A binder for this site on a DUF302 domain-containing protein from Bacillaceae had to cover a chemically mixed surface. Strands, a helix and loops placed hydrophobic side chains among charged and polar ones, so covering the former risked stranding the latter without water or a partner.

The target sequence: MQFHYTVISPYAMEETLQKTEAALQEDGFGVLWRFDVAEKLQSKGLPFSHELQILEVCNPEEAHRVLAHNMMASYFLPCKIAVYTEREQVHIGMVKPTALISMLDTDELKQFAEDVERRIALAIDKVVQ

The starting nanobody, numbered sequentially rather than by an antibody scheme: QVQLVESGGGLVQAGGSLRLSCAASGFTSDINQMAWYRQAPGKEREWVAAILGYSGSTKYADSVKGRFTISRDNAKNTVYLQMNSLKPEDTAVYYCYVVSDLEYWGQGTQVTVSA

In silico complex, binder last:
């Protein structure tokens, strides 16, 4: 099973990040935190030639719904979107919500995860439109 | 095994047209994105156009907007690049690129536009 949704951005890193945050906000996903992994590793003296930022995103009503069903869903929240450079290309990628929900061995959240996945994937697509 | 095979390149006079094809085979995973890149002599490889597997949306580099069209035939798992109003600066090797479980590159097809 392909666990990820990944596309290549035609924009540089900072523009891709700005467009990604904007597109997510338009679809009701707040960016809670932005973690600059490259900066952190380099601050510890570890060589790292890629740019990598992780966006933690949340829709509170959707988070409330999955947590009301199963608290183990908290292991997957908030959703993460990685934006990184590799081989001179800027990637936008995430683990599919449907792949994560399948680990909980329940069909009750399947359609919900499909809907969340569709909305985030379409937001990501807007960045590269 | 996964294979990307480009075809349709060649020599054409400025103002002319070419249609590139990229036949994708051996994929067992979803295709997130199909794209065309190009590399002119002495330059870095640059993005030209993309079509997204999920939404079907298309996007173009500013230098080719209005002249090039990317499209996909899902039944044949093939992506096309229709190139119209060609200019000498479009001369390059054109590469097919697919994002799926991994990232895959084709071997490239030469397009040469003479003045």
């Amino acid at each position: 099973m392909q666990f990820h949704y990944t596309v290549i951005s035609p924009y540089a890193m900072e523009e891709t990040l700005q467009k990604t945050e904007a597109a997510l906000q338009e679809d009701g996903f707040g960016v809670l935190w932005r973690f600059d992994v490259a900066e952190k590793l380099q601050s510890k003296g570890l060589p790292f030639s890629h740019e990598l930022q992780i966006l933690e995103v949340c829709n509170p009503e959707e988070a409330h719904r999955v947590l009301a069903h199963n608290m183990m869903a908290s292991y997957f929240l908030p959703c993460k979107i990685a934006v990184y450079t590799e081989r001179e290309q800027v990637h936008i990628g995430m683990v599919k919500p449907t792949a994560l929900i399948s680990m909980l061995d329940t069909d009750e959240l399947k359609q919900f995860a499909e809907d969340v996945e569709r909305r985030i994937a379409l937001a990501i697509d807007k960045v590269v439109q | 095994q996964v294979q990307l095979v480009e075809s349709g390149g060649g020599l054409v006079q400025a103002g002319g047209s070419l249609r590139l094809s990229c036949a994708a085979s051996g994929f067992t995973s979803d295709i997130n994105q199909m794209a065309w890149y190009r590399q002119a002599p002495g330059k870095e490889r640059e993005w030209v156009a993309a079509i997204l597997g999920y939404s079907g949306s298309t996007k173009y580099a500013d230098s080719v907007k209005g002249r090039f069209t990317i499209s996909r035939d899902n039944a044949k798992n093939t992506v096309y690049l229709q190139m119209n109003s060609l200019k000498p600066e479009d001369t390059a090797v054109y590469y097919c690129y697919v994002v799926s479980d991994l990232e895959y590159w084709g071997q490239g097809t030469q397009v040469t536009v003479s003045a």

All structures and binding effects here were computed, not measured, and may be mistaken. Each trial changed the binder and compared it with the reference, the best design up to that point.

Trial 1 made D30S and N32Y in CDR1, and the predicted effect on binding was strongly unfavorable. Asp30 had formed a salt bridge with the target's Lys96, while Asn32 had hydrogen-bonded to its Gln2 and Thr6 backbone. The variant could not be placed reliably. Either the lost charge or the bulky ring could have been responsible.

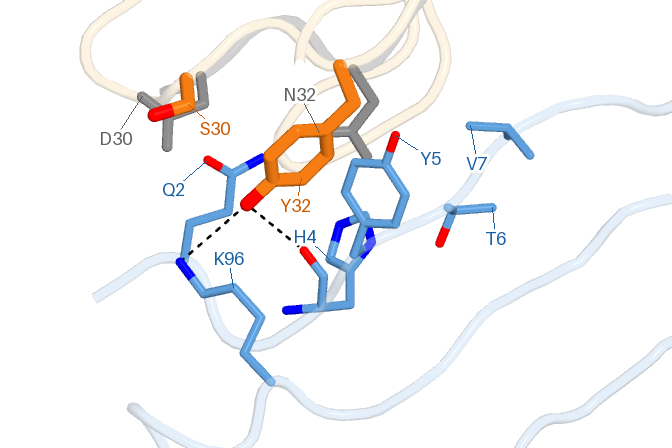
D30S and N32Y near target Gln2, Thr6 and Lys96, with old side chains gray, new ones orange and target residues blue. Here and below, any dashes link polar atoms that lie close in one sampled model; the discussion ignores those that don't recur across predictions.

In trial 2 the binder took on E103S in CDR3, and the result was a large predicted loss of binding. Glu103 had packed against and hydrogen-bonded to the target's His91, and with serine no dependable pose emerged. Serine removed a like-charge pairing with the target's Glu86, but was probably too short to reach the histidine.

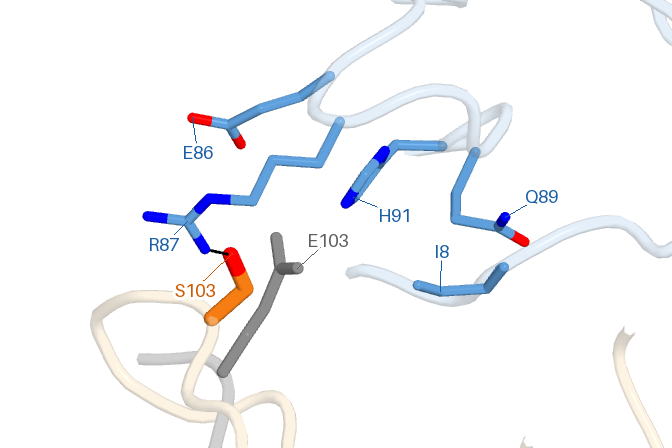
E103S beside target Glu86 and His91.

Trial 3, S55E in CDR2 with Y97D in CDR3, left a much weaker binder in the prediction. Ser55 had hydrogen-bonded to the target's Asp125, and Tyr97 had rested on its Ile8. No convincing complex formed. An acid facing another acid and a charge against a hydrophobic side chain were both plausible liabilities.

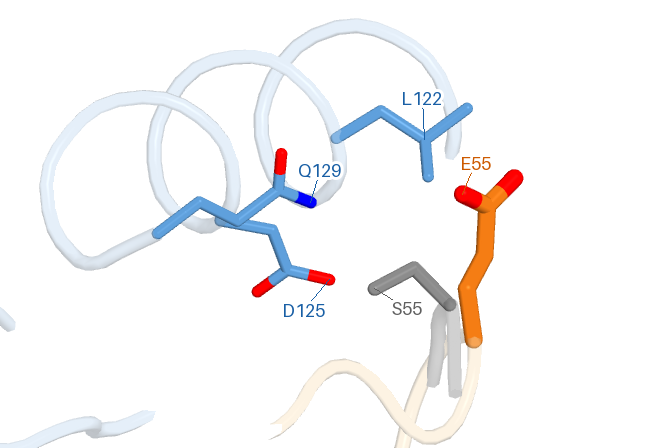
S55E near target Leu122, Asp125 and Gln129.

Trial 4 brought N32A and E103D, and predicted affinity worsened sharply. Alanine lacked the amide of Asn32, and aspartate shortened the side chain that had reached the target's His91. The pose became uncertain, and the two effects could not be separated.

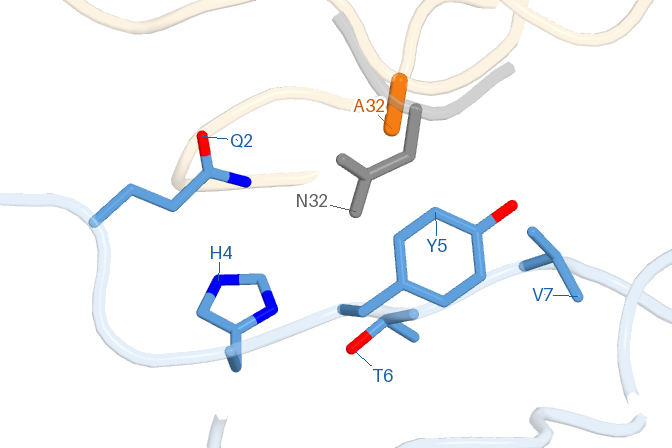
N32A, laid onto the earlier pose, beside target Gln2, Tyr5 and Thr6.

Trial 5 paired S29D in CDR1 with Y97S, with essentially no predicted effect. Asp29 lay against the target's Gln2 as serine had. Ser97 lost hold of the target's Ile8, but the binder's Glu103 now packed there instead of on His91, and framework Tyr37 and Trp105 packed on the target's Gln89. These contacts may have made up for the missing ring.

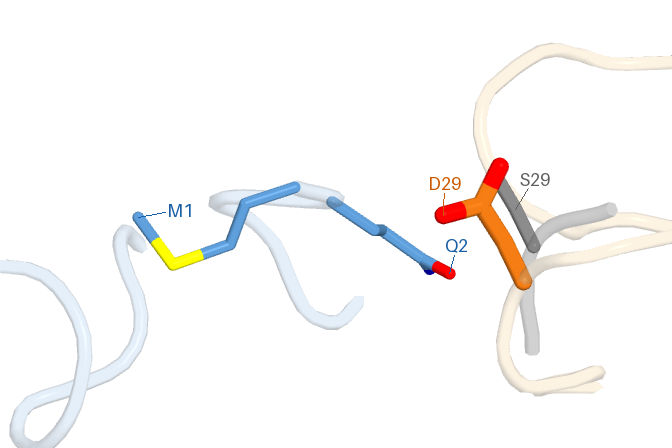
S29D beside target Met1 and Gln2.

When the binder took on N32K in trial 6, the computed result was a severe loss of binding. No trustworthy pose remained. This single change suggested that the compact amide of Asn32, which had bonded to the backbone of the target's Thr6, fitted where a long, charged side chain could not.

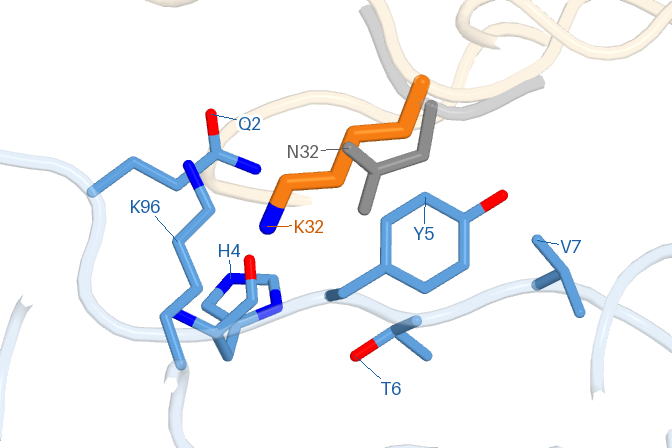
N32K, laid onto the earlier pose, near target Gln2, Thr6 and Lys96.

Y54N in CDR2, in trial 7, left a binder predicted to be about equally good. Tyr54 had packed on the target's Tyr5, Arg118, Ala121 and Leu122. Asn54 instead hydrogen-bonded to Tyr5 and Asp125, while the binder's Ser55 lost its grip on Asp125. The exchange apparently came out even, and the starting design remained the reference.

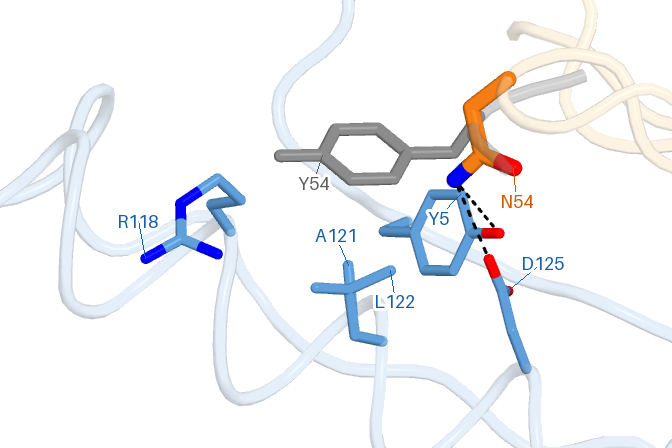
Y54N among target Tyr5, Ala121, Leu122 and Asp125.

Trial 8 combined L52Q in CDR2 with Y97L, and predicted affinity improved. Gln52 kept leucine's packing on the target's Asp125 and Val128 and added a hydrogen bond to Asp125. Leu97 only grazed the target's Ile8, which the binder's Glu103 now contacted. Elsewhere, Asn32 lost its bond to target Gln2, and Val99 its packing on target Thr6. An amide plausibly suited the acidic neighbor, although neither change was tested alone. Both entered the reference.

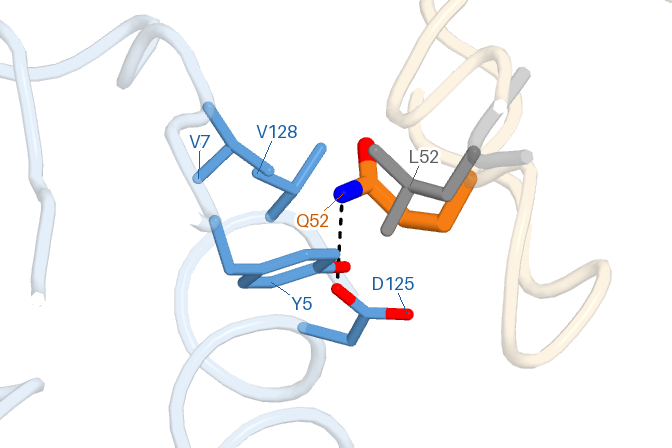
L52Q beside target Asp125 and Val128.

Trial 9 made Y54D, which was computed to be highly unfavorable. The tyrosine's packing on the target's Arg118, Ala121 and Leu122 gave way to an unresolved pose. Since the similarly sized asparagine had been tolerated earlier, charge was the likelier problem: aspartate would face a hydrophobic patch close to the target's Asp125.

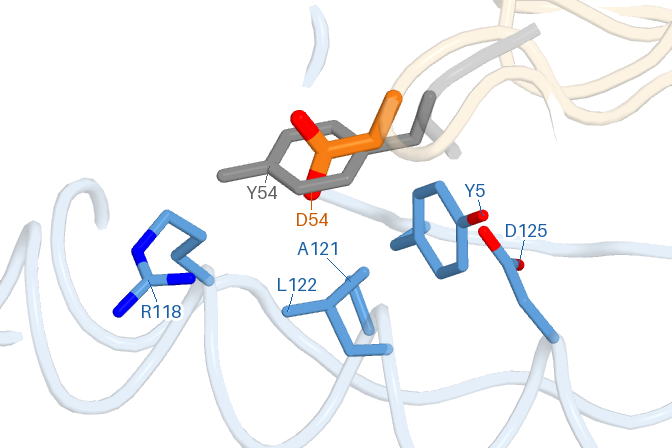
Y54D near target Arg118, Ala121, Leu122 and Asp125.

With Y54L in trial 10, the result was a predicted improvement in binding. Leu54 gave up the target's Arg118 but kept its Ala121 and Leu122. A compact aliphatic side chain may have matched this stretch of helix better than the ring did, even with fewer contacts. Leu54 was carried forward.

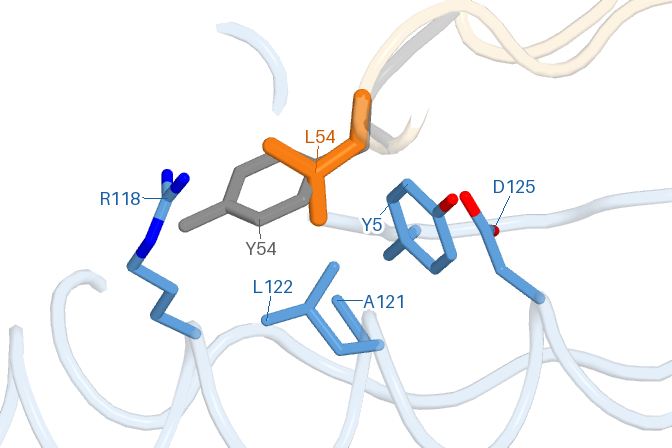
Y54L near target Arg118, Ala121 and Leu122.

In trial 11, S55G with S100K in CDR3 left a far weaker binder by prediction. Glycine removed the hydroxyl that faced the target's Asp125, and lysine added bulk and charge where the backbone of Ser100 had bonded to the target's Gln2. The variant had no well-defined pose, and either change might have caused that.

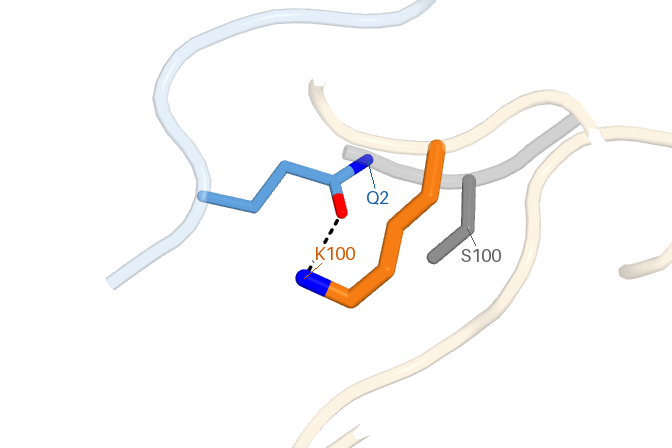
S100K beside target Gln2.

Trial 12 introduced S100D alone, and modelled affinity fell steeply. Asp100 lost the backbone bond to the target's Gln2 and merely brushed its His4. The binder's Asp30, Gln33 and Ser55 also lost contacts with target Gln2, Val7 and Asp125, respectively. Losses across all three loops suggested that a small, neutral residue here helped seat the whole binder.

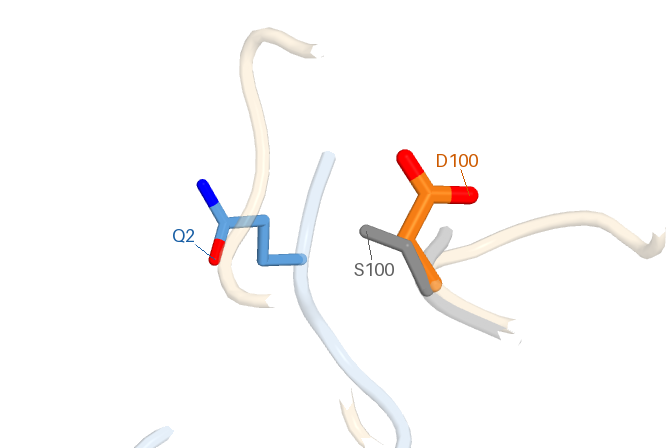
S100D beside target Gln2.

Trial 13 joined K59D in CDR2 to L97F, and the prediction was strongly favorable. Phe97 packed on the target's Ile8, which leucine had only skimmed. Asp59, like lysine, bonded to the target's Tyr11 and packed on its Val128 and Gln129, so its contacts did not explain the gain. The binder's Gln52 shifted its bond to the backbone of target Asp125, and Ser57 gained one to that of Val128. Meanwhile Val99 left target Ile8, and Asp30 lost its backbone bond to target Gln2. The ring's packing may have helped, but the credit belonged to the pair, which became part of the reference.

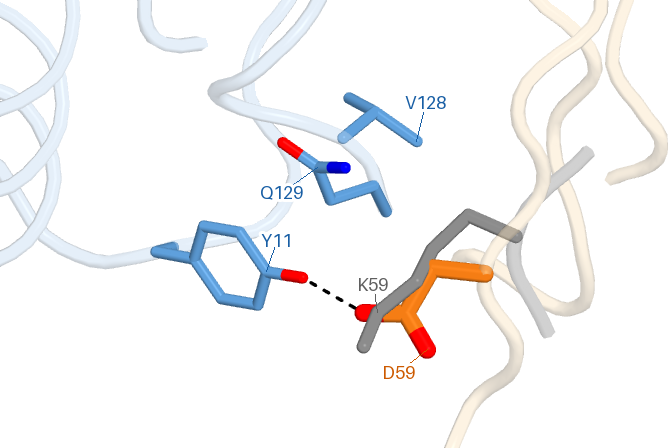
K59D beside target Tyr11, Val128 and Gln129.

Once the binder took on Q33I in CDR1 and F97I in trial 14, a large loss of binding was predicted. Gln33 had packed on the target's Val7 and Ile8 and hydrogen-bonded to the Ile8 backbone, which an isoleucine side chain cannot do. The Phe97 ring went too, and no credible pose was found. Either loss could have mattered.

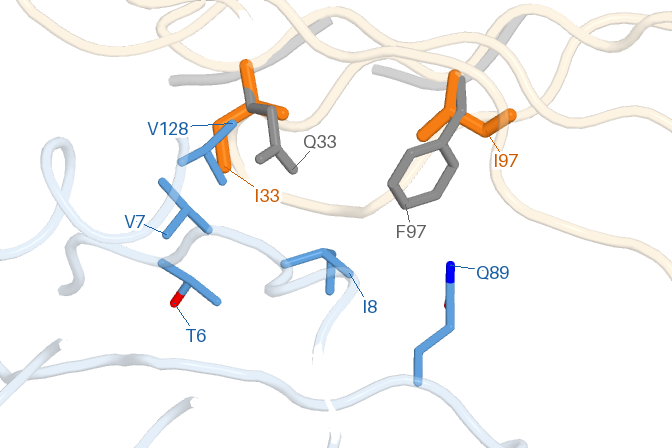
Q33I and F97I, laid onto the earlier pose, near target Val7, Ile8 and Gln89.

Trial 15, L54D with E103D, left what was expected to be a much weaker binder. It replaced the leucine on the target's Ala121 and Leu122 with an acid and shortened the partner of its His91. The placement was again unreliable. Given trial 9, Asp54 may have been enough to cause this, leaving the effect of Asp103 unknown.

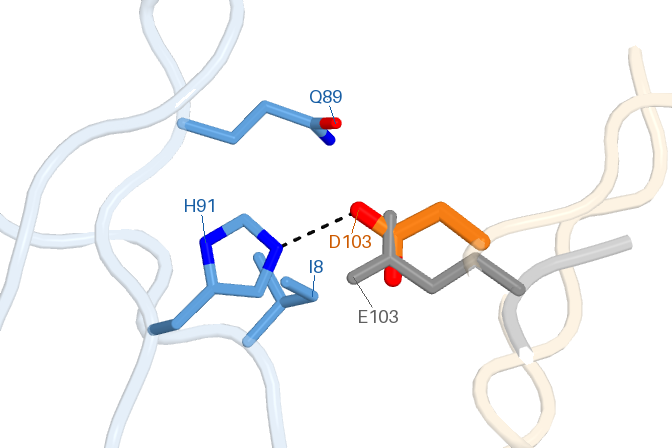
E103D near target Ile8, Gln89 and His91.

Trial 16 made S29R, and predicted affinity was roughly maintained. Arg29 kept the contact with the target's Gln2 and reached its Met1, while the binder's Asp59 lost its packing on target Val128. With aspartate also accepted in trial 5, this position seemed fairly indifferent to charge. The reference kept serine.

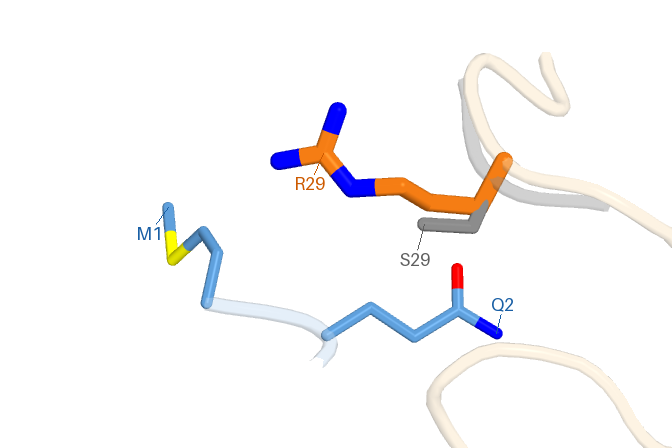
S29R beside target Met1 and Gln2.

Trial 17 combined N32Y with E103S, and the computed effect was very unfavorable. Tyr32 kept none of asparagine's contacts with the target's Tyr5 and Thr6, Ser103 had no lasting contact with its His91, and the binder's Asp101 came off target Gln2. This agreed with the earlier trials at both positions, without showing which change cost more.

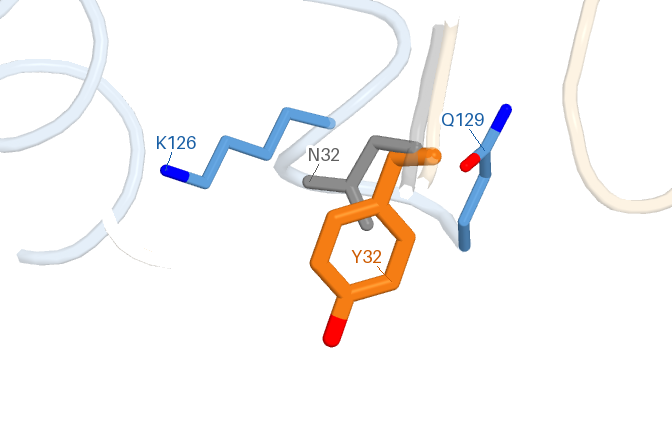
N32Y, with the old binder laid onto the new pose, near target Lys126 and Gln129.

The best design was the one from trial 13. It carried L52Q, Y54L, K59D and Y97F, had a confidently modelled interface, and was predicted to bind far better than the start.

Its sequence: QVQLVESGGGLVQAGGSLRLSCAASGFTSDINQMAWYRQAPGKEREWVAAIQGLSGSTDYADSVKGRFTISRDNAKNTVYLQMNSLKPEDTAVYYCFVVSDLEYWGQGTQVTVSA

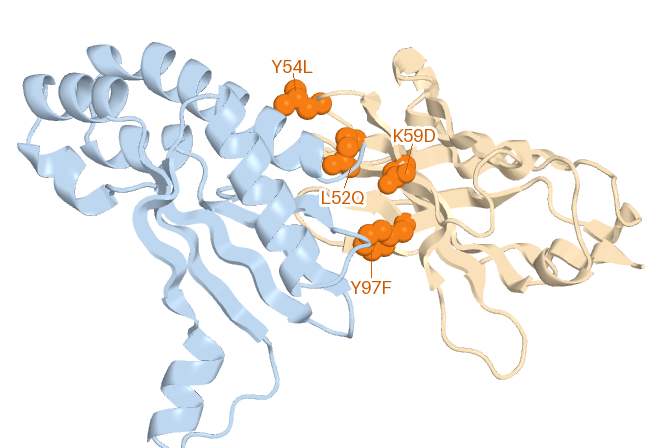
The final complex, with the target pale blue, the binder pale orange and side chains that differ from the start shown as orange spheres.

Along the target's strands, the predictions favored keeping the binder's polar anchors: Asn32 for the backbone of Thr6, Gln33 for that of Ile8, a small Ser100 beside Gln2, and the long Glu103 for His91. On the target's helix, they favored leucine at binder position 54 against Ala121 and Leu122, with the neutral hydrogen-bonding residues Gln52 and Ser55 at Asp125. Phe97 on the target's Ile8 and Asp59 at its Tyr11 were favored as a pair, while binder position 29 was permissive.

The clearest things to avoid, each predicted to be costly on its own, were lysine at binder position 32, aspartate at 54 or 100, and serine at 103. The evidence for Gln33, Gln52 and Ser55 came only from combined changes and was less certain.